The target was CTD nuclear envelope phosphatase 1 homolog from Pancrustacea, possibly just one domain of it. The site combined a hydrophobic patch on its strands with neighbouring loops and an arginine on a helix. The binder was an antibody Fv.

Target sequence: MEFYMLCFKETNKSGIVKKKVLVLDLDETLIHSHHDGVIRQMVKPGTPPDFVIKVTIDRHPVRFFVHKRPHVDFFLNIVSQWYDLVVFTASMEIYGAAVADKLDGGRGILRRRYYRQHCTLDYGSYTKDLGAICPDLASVFILDNSPGAYRAYPDNAIPIKSWFSDPLDTSLLNLLPMLDALRFTADVRSVLSRNLHLHRLW

Starting design: VH: EVQLVESGGGLVQPGGSLRLSCAASGYIFLLFEMHWVRQAPGKGLEWVARVDPSSGMSSYNQKFKGRFTLSVDNSKNTAYLQMNSLRAEDTAVYYCARGEGEWWGQGTLVTVSS VL: DIQMTQSPSSLSASVGDRVTITCRSSQSLNPYTPYNQLHWYQQKPGKAPKLLIYTADNLLSGVPSRFSGSGSGTDFTLTISSLQPEDFATYFCSQNLQDPYTFGQGTKVEIK

In silico complex, binder last:
Amino acid sequence: MEFYMLCFKETNKSGIVKKKVLVLDLDETLIHSHHDGVIRQMVKPGTPPDFVIKVTIDRHPVRFFVHKRPHVDFFLNIVSQWYDLVVFTASMEIYGAAVADKLDGGRGILRRRYYRQHCTLDYGSYTKDLGAICPDLASVFILDNSPGAYRAYPDNAIPIKSWFSDPLDTSLLNLLPMLDALRFTADVRSVLSRNLHLHRLW
Amino acid sequence: EVQLVESGGGLVQPGGSLRLSCAASGYIFLLFEMHWVRQAPGKGLEWVARVDPSSGMSSYNQKFKGRFTLSVDNSKNTAYLQMNSLRAEDTAVYYCARGEGEWWGQGTLVTVSS
Amino acid sequence: DIQMTQSPSSLSASVGDRVTITCRSSQSLNPYTPYNQLHWYQQKPGKAPKLLIYTADNLLSGVPSRFSGSGSGTDFTLTISSLQPEDFATYFCSQNLQDPYTFGQGTKVEIK
């Protein structure tokens, strides 16, 4: 299974440390979108999207109007230098792949991607199996707005509040100092387990 | 126009089985979850189950553990609620609802009586 | 399971009156965002429920502006600013924060 190829990065005799794996959610974490059929819109009508995804679902053309969380492009530019990035979304592949392509912008920083069919539905939540992505749990963690997504790996997660449209949101920028420090830890869980006990600080 | 039409209700003896159908039209079936909600005569609303047509994954109210199974047939834009081992307290009007309740069907009555 | 408690169970009011219905959840409905996972429905006898308000204070398109919602966390209110004859119905709150989704027991609004 190709999932394991990302995690089997071993230091060589020279002590070169391989990048840890940062798993990224899309919807309500990096972006928010809505499609033509949605009547419960969380974005003020008339707000221009950052981009539009046009896909065919069940022989029907569908438009997804995508809004980018503030600072996401800068955030991705920085963390792609620090971590091996993996997209893991509970959304349909045809949509999620198109969003990831737009966020990647041809840079090749979002090449590894997992979608709804790779999730496990547990207690009504799509959970994401970080152990299948990286068996070395000291070196993998996830940024996700949904606690259900990381229920199986609660010590490997950075919670983030869901984002829909607030143009003043600085949540992604606020994470950068901790993300920089995590690069140099022996085990991400030693830091992140402490944060989960104090989750109100996020 | 969005339409949800339930069918398959009727009279059944305790211990019996029924399969309810919810035929959907007027929208792209794969884009919205389908829910079943029931209402006993003179009582409030009770959530039964939901299914994501794009994945086939479903979630159930644990109250109905093992007795009810929700499935979809995407070629027919139809969701099914298979109800087994029915009891008198399962007597209710059963509604299907799109998404998280923005559209509802008319309901189908299930009566469990000897 | 998240319990939803409505008050009052029933009320009688005249056309033109301001009506308020409260809903209390057993735990916070906005633990991760400022958006409350709380919705209001209207149900007339013999009919399916009809969504009025989603996420506590968002009026669904086509619902009269006399309906409004407010509140946050665990305490929520549905308000009908000037009751009309067609507003005779039972009103339910619901949460969709987690499975199982749950509903309040309902508030019956009787005209006069």

Every structure and every effect on binding described here was computed, not measured. H: and L: mark the binder's heavy and light chains, each numbered sequentially, and residues without a prefix belong to the target. Each variant was compared with the parent, the best design up to that point.

## H:F32L

H:F32L was predicted to bind far worse. In the parent, this CDR-H1 phenylalanine lay against H35 and G37; with leucine, no reliable pose emerged. A flat ring can cover a histidine and the exposed backbone of a glycine, which a smaller, branched side chain probably could not do.

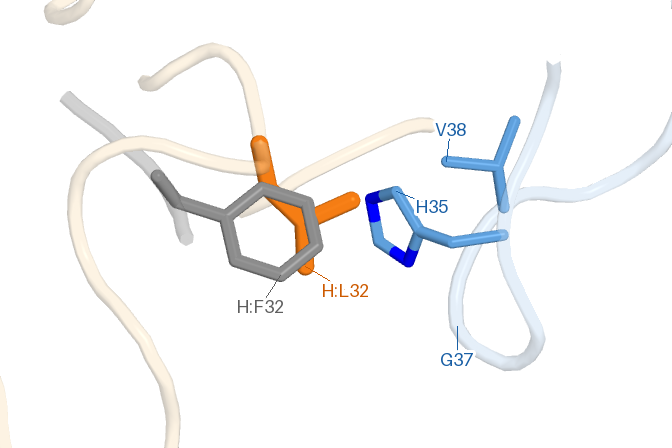
H:F32L is shown near H35, G37 and V38, with the old side chain gray, the new one orange and target residues blue. These views use one predicted model apiece and draw its polar contacts as dashes; the description keeps to bonds found in a majority of the models.

## H:L31R

Next door, the predicted effect of H:L31R was strongly negative. The leucine had nestled against H35 and V62, whereas the arginine variant could not be placed with confidence. A long, charged side chain was presumably hard to accommodate on this largely nonpolar patch.

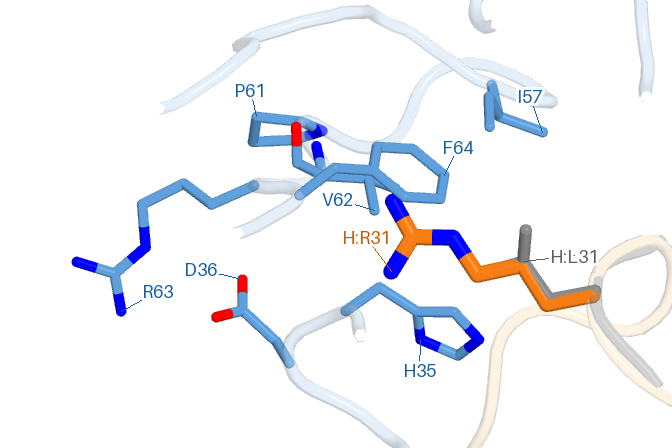
H:L31R is laid onto the parent's pose near H35, I57, V62 and F64.

## L:Y54L

L:Y54L, in the framework, was predicted to be harmful. The tyrosine had rested on R40 and hydrogen-bonded to the backbone of Q41. Leucine touched I39 instead, and the pose shifted. H:L31 and H:E100 gained contacts, but H:R50 let go of G124 and H:D52 lost its salt bridge with R116. The tyrosine may therefore have helped orient the whole Fv.

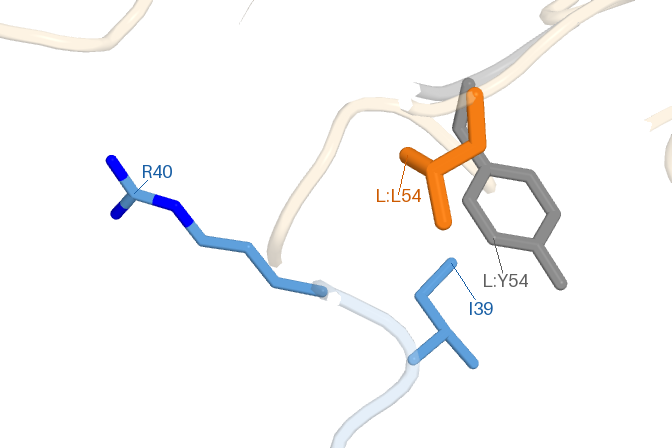
L:Y54L is shown near I39 and R40, with the parent laid onto the new pose.

## L:D99E

L:D99E was predicted to bind better and became the parent. The CDR-L3 aspartate had touched G124, while the longer glutamate made no lasting contact with the target. Elsewhere, H:E100 gained packing on R40, although H:R50 no longer packed on G124, nor L:Y32 on P147. These contacts did not clearly explain the gain.

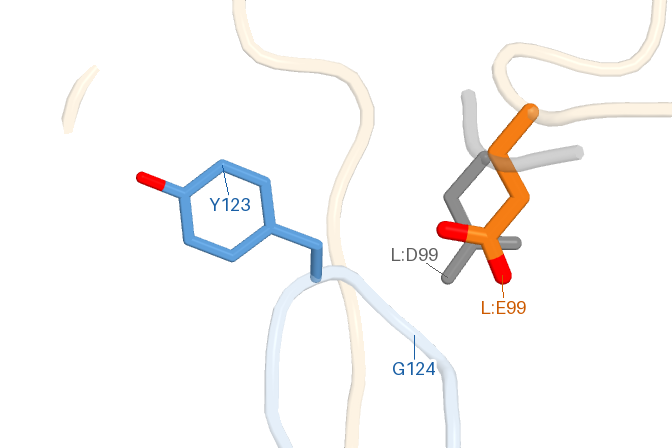
L:D99E is shown beside Y123 and G124.

## H:I28Y

Back in CDR-H1, H:I28Y was predicted to be very harmful. The isoleucine had leaned on H60, and tyrosine left the complex without a dependable pose. Its longer, rigid side chain may not have fitted where a compact aliphatic one did.

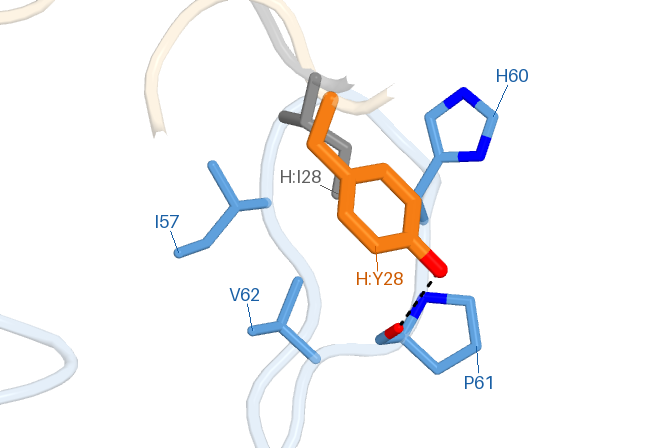
H:I28Y is shown among I57, H60, P61 and V62.

## L:Y54F

For L:Y54F, the predicted effect was negative. Both rings packed on R40, and the hydrogen bond to Q41 was already absent in this parent, so the contacts gave no direct explanation. Still, phenylalanine differs only by the missing hydroxyl, which suggests that the polar tip mattered beside this loop.

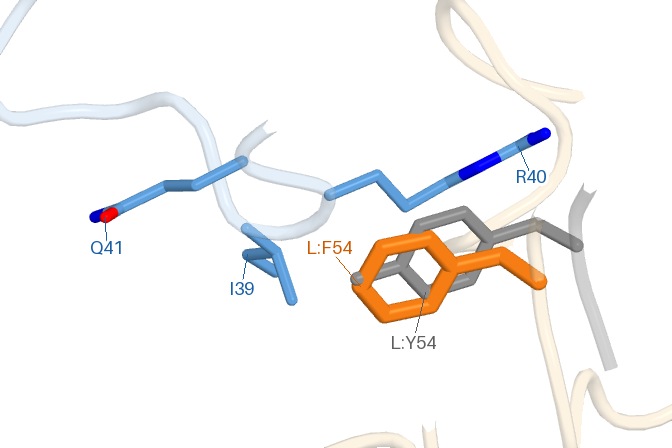
L:Y54F is shown next to I39, R40 and Q41.

## H:L30Q

The H:L30Q variant was predicted to bind much worse. Leucine had packed against I57 and D58, but glutamine left both and only grazed M92. The hydrogen bond from H:D52 to Y126 disappeared too, as did the contact of L:T55 with M42. A polar amide was probably a poor partner for I57, and losing that anchor may have loosened distant contacts.

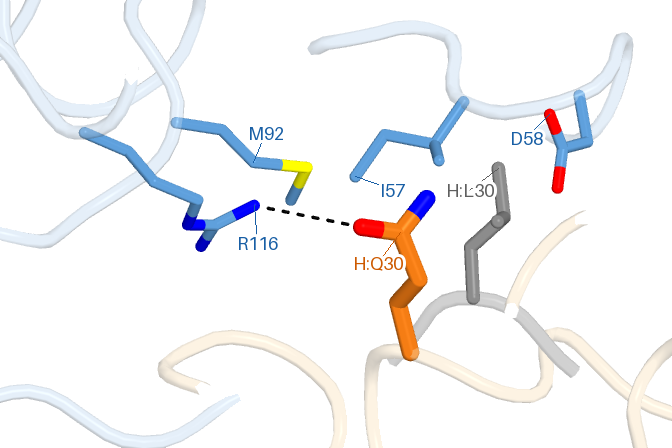
H:L30Q is shown with I57, D58, M92 and R116.

## H:L31N

H:L31N had a large negative predicted effect. In place of the leucine's contacts with H35 and V62, there was no trustworthy pose. Asparagine is uncharged and close to leucine in size, so polarity looked like a problem here even without arginine's bulk.

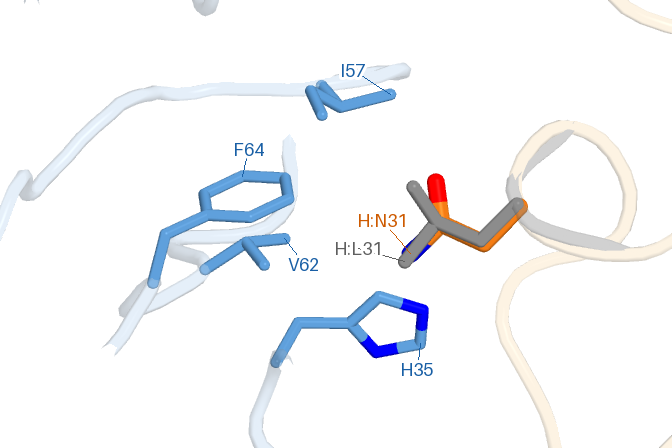
H:L31N is laid onto the parent's pose near H35, I57, V62 and F64.

## H:L31A

With H:L31A, the design was again predicted to bind far worse, and its pose was uncertain. Alanine is nonpolar, but its methyl group probably could not reach H35 and V62 as leucine had. Together, the three substitutions suggested that this position needed both hydrophobic character and enough volume.

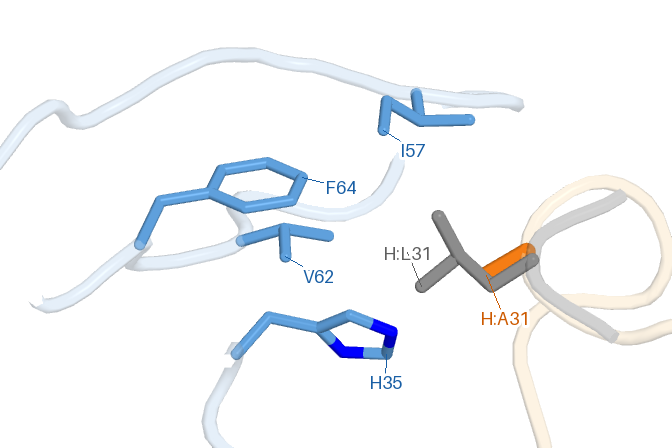
H:L31A is shown facing H35, I57, V62 and F64.

## H:E100Y

In CDR-H3, H:E100Y was predicted to do great harm. The glutamate had held R40 through packing, a salt bridge and a hydrogen bond from its own backbone. The tyrosine variant had no convincing pose. A ring can stack on arginine, but here it apparently could not replace the negative charge.

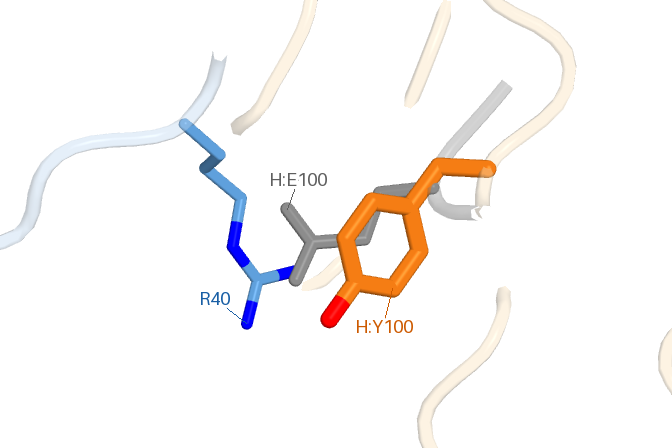
H:E100Y is shown beside R40.

## H:E102V

The predicted effect of H:E102V was also sharply negative. This glutamate had packed on I39, and with valine no pose could be assigned reliably. Valine might seem a natural partner for isoleucine, but it is shorter and branched. It also removed a charge near R40, with which the glutamate had paired in the starting design.

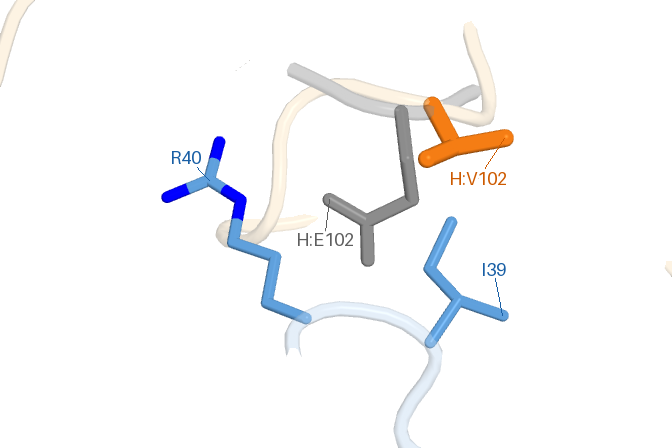
H:E102V is shown near I39 and R40.

## L:T33S

L:T33S was predicted to be helpful and was carried forward alongside L:D99E. The CDR-L1 threonine had pressed against S162 and F164, which serine only brushed, while neighbouring L:Y32 regained its contact with P147. Removing a methyl group may have let the loop settle more comfortably.

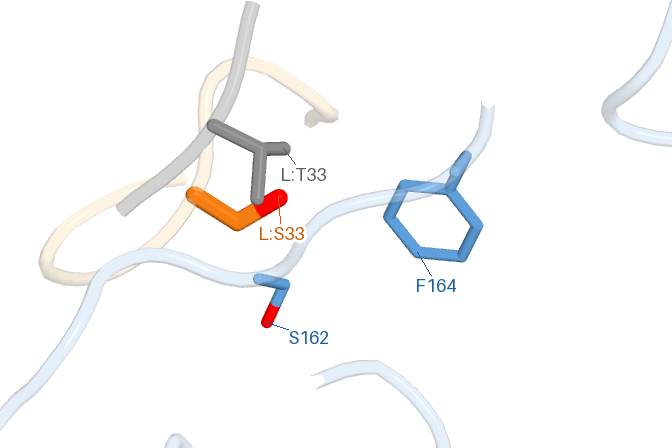
L:T33S is shown next to S162 and F164.

## H:E102D

H:E102D was predicted to bind worse. Aspartate kept the charge but hardly reached I39, where glutamate had packed, and H:S55 lost its packing on R116. Charge alone seemed insufficient, and glutamate's extra methylene probably supplied useful reach.

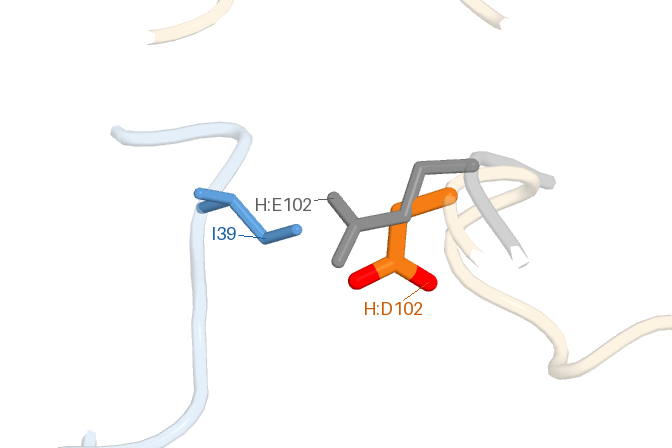
H:E102D is shown beside I39.

## H:S58A

In CDR-H2, the predicted effect of H:S58A was positive, and the mutation joined the parent. Serine and alanine each made only glancing contact with L121. The gains appeared across the interface, where L:P34 packed on F164 and L:Y35 hydrogen-bonded to the backbone of M42. The benefit was probably indirect, perhaps through a small change in how the Fv sat.

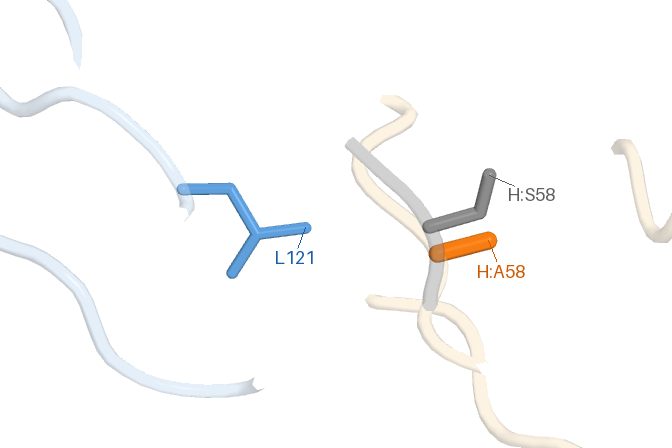
H:S58A is shown near L121.

## H:E102D with H:A58

On this new parent, H:E102D was predicted to bind far worse. This time aspartate kept the packing on I39, and H:E100 gained a hydrogen bond to the backbone of R40. However, L:P34 left F164, and L:Y54 lost the bond to Q41 that it had recovered. The shorter side chain may have reached I39 only at the expense of light-chain contacts.

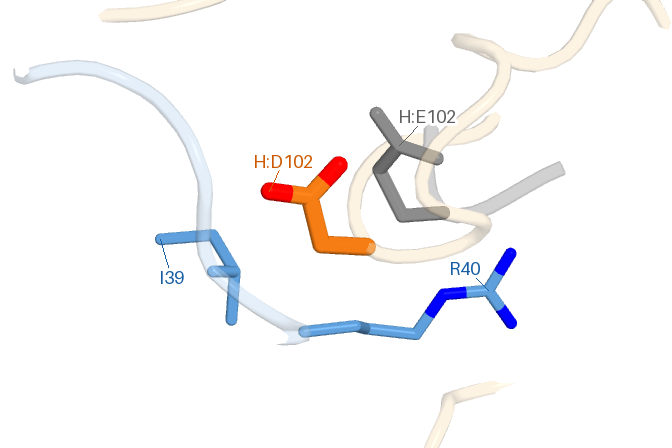
H:E102D is shown with I39 and R40.

## What the target wanted

The best design was H:S58A+L:T33S+L:D99E. It was predicted to bind far better than the starting design, with moderate confidence in the modelled interface.

Final sequence: VH: EVQLVESGGGLVQPGGSLRLSCAASGYIFLLFEMHWVRQAPGKGLEWVARVDPSSGMASYNQKFKGRFTLSVDNSKNTAYLQMNSLRAEDTAVYYCARGEGEWWGQGTLVTVSS VL: DIQMTQSPSSLSASVGDRVTITCRSSQSLNPYSPYNQLHWYQQKPGKAPKLLIYTADNLLSGVPSRFSGSGSGTDFTLTISSLQPEDFATYFCSQNLQEPYTFGQGTKVEIK

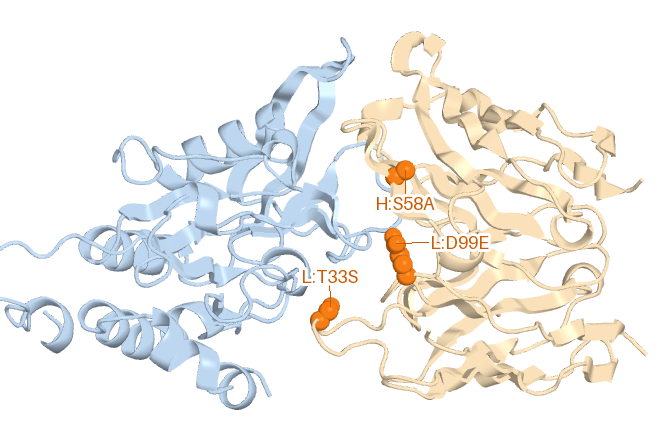
The whole final complex is shown with the target pale blue, the binder pale orange and the side chains that differ from the start as orange spheres.

The predictions favored a closely fitted hydrophobic CDR-H1: H:I28 on H60, H:L30 on I57 and D58, H:L31 on H35, I57 and V62, and the ring of H:F32 over H35 and G37. Around I39 and R40, they favored full-length glutamates at H:100 and H:102 and a tyrosine, hydroxyl included, at L:54.

Other contacts went untested by mutation. H:D52, H:S54 and H:S55 offered acidic and hydroxyl groups to R116 and Y126, while H:M57 covered L121 and Y126. In CDR-L1, L:Y32, L:P34 and L:Y35 lay across P147, F164 and M42.

The predicted gains came from conservative changes at the margins, namely serine at L:33, alanine at H:58 and glutamate at L:99, none of which made a firm contact itself. The changes to avoid, according to the predictions, were making the CDR-H1 anchors polar, smaller or bulkier, neutralizing either CDR-H3 glutamate, shortening H:E102, and stripping L:Y54 of its ring or hydroxyl.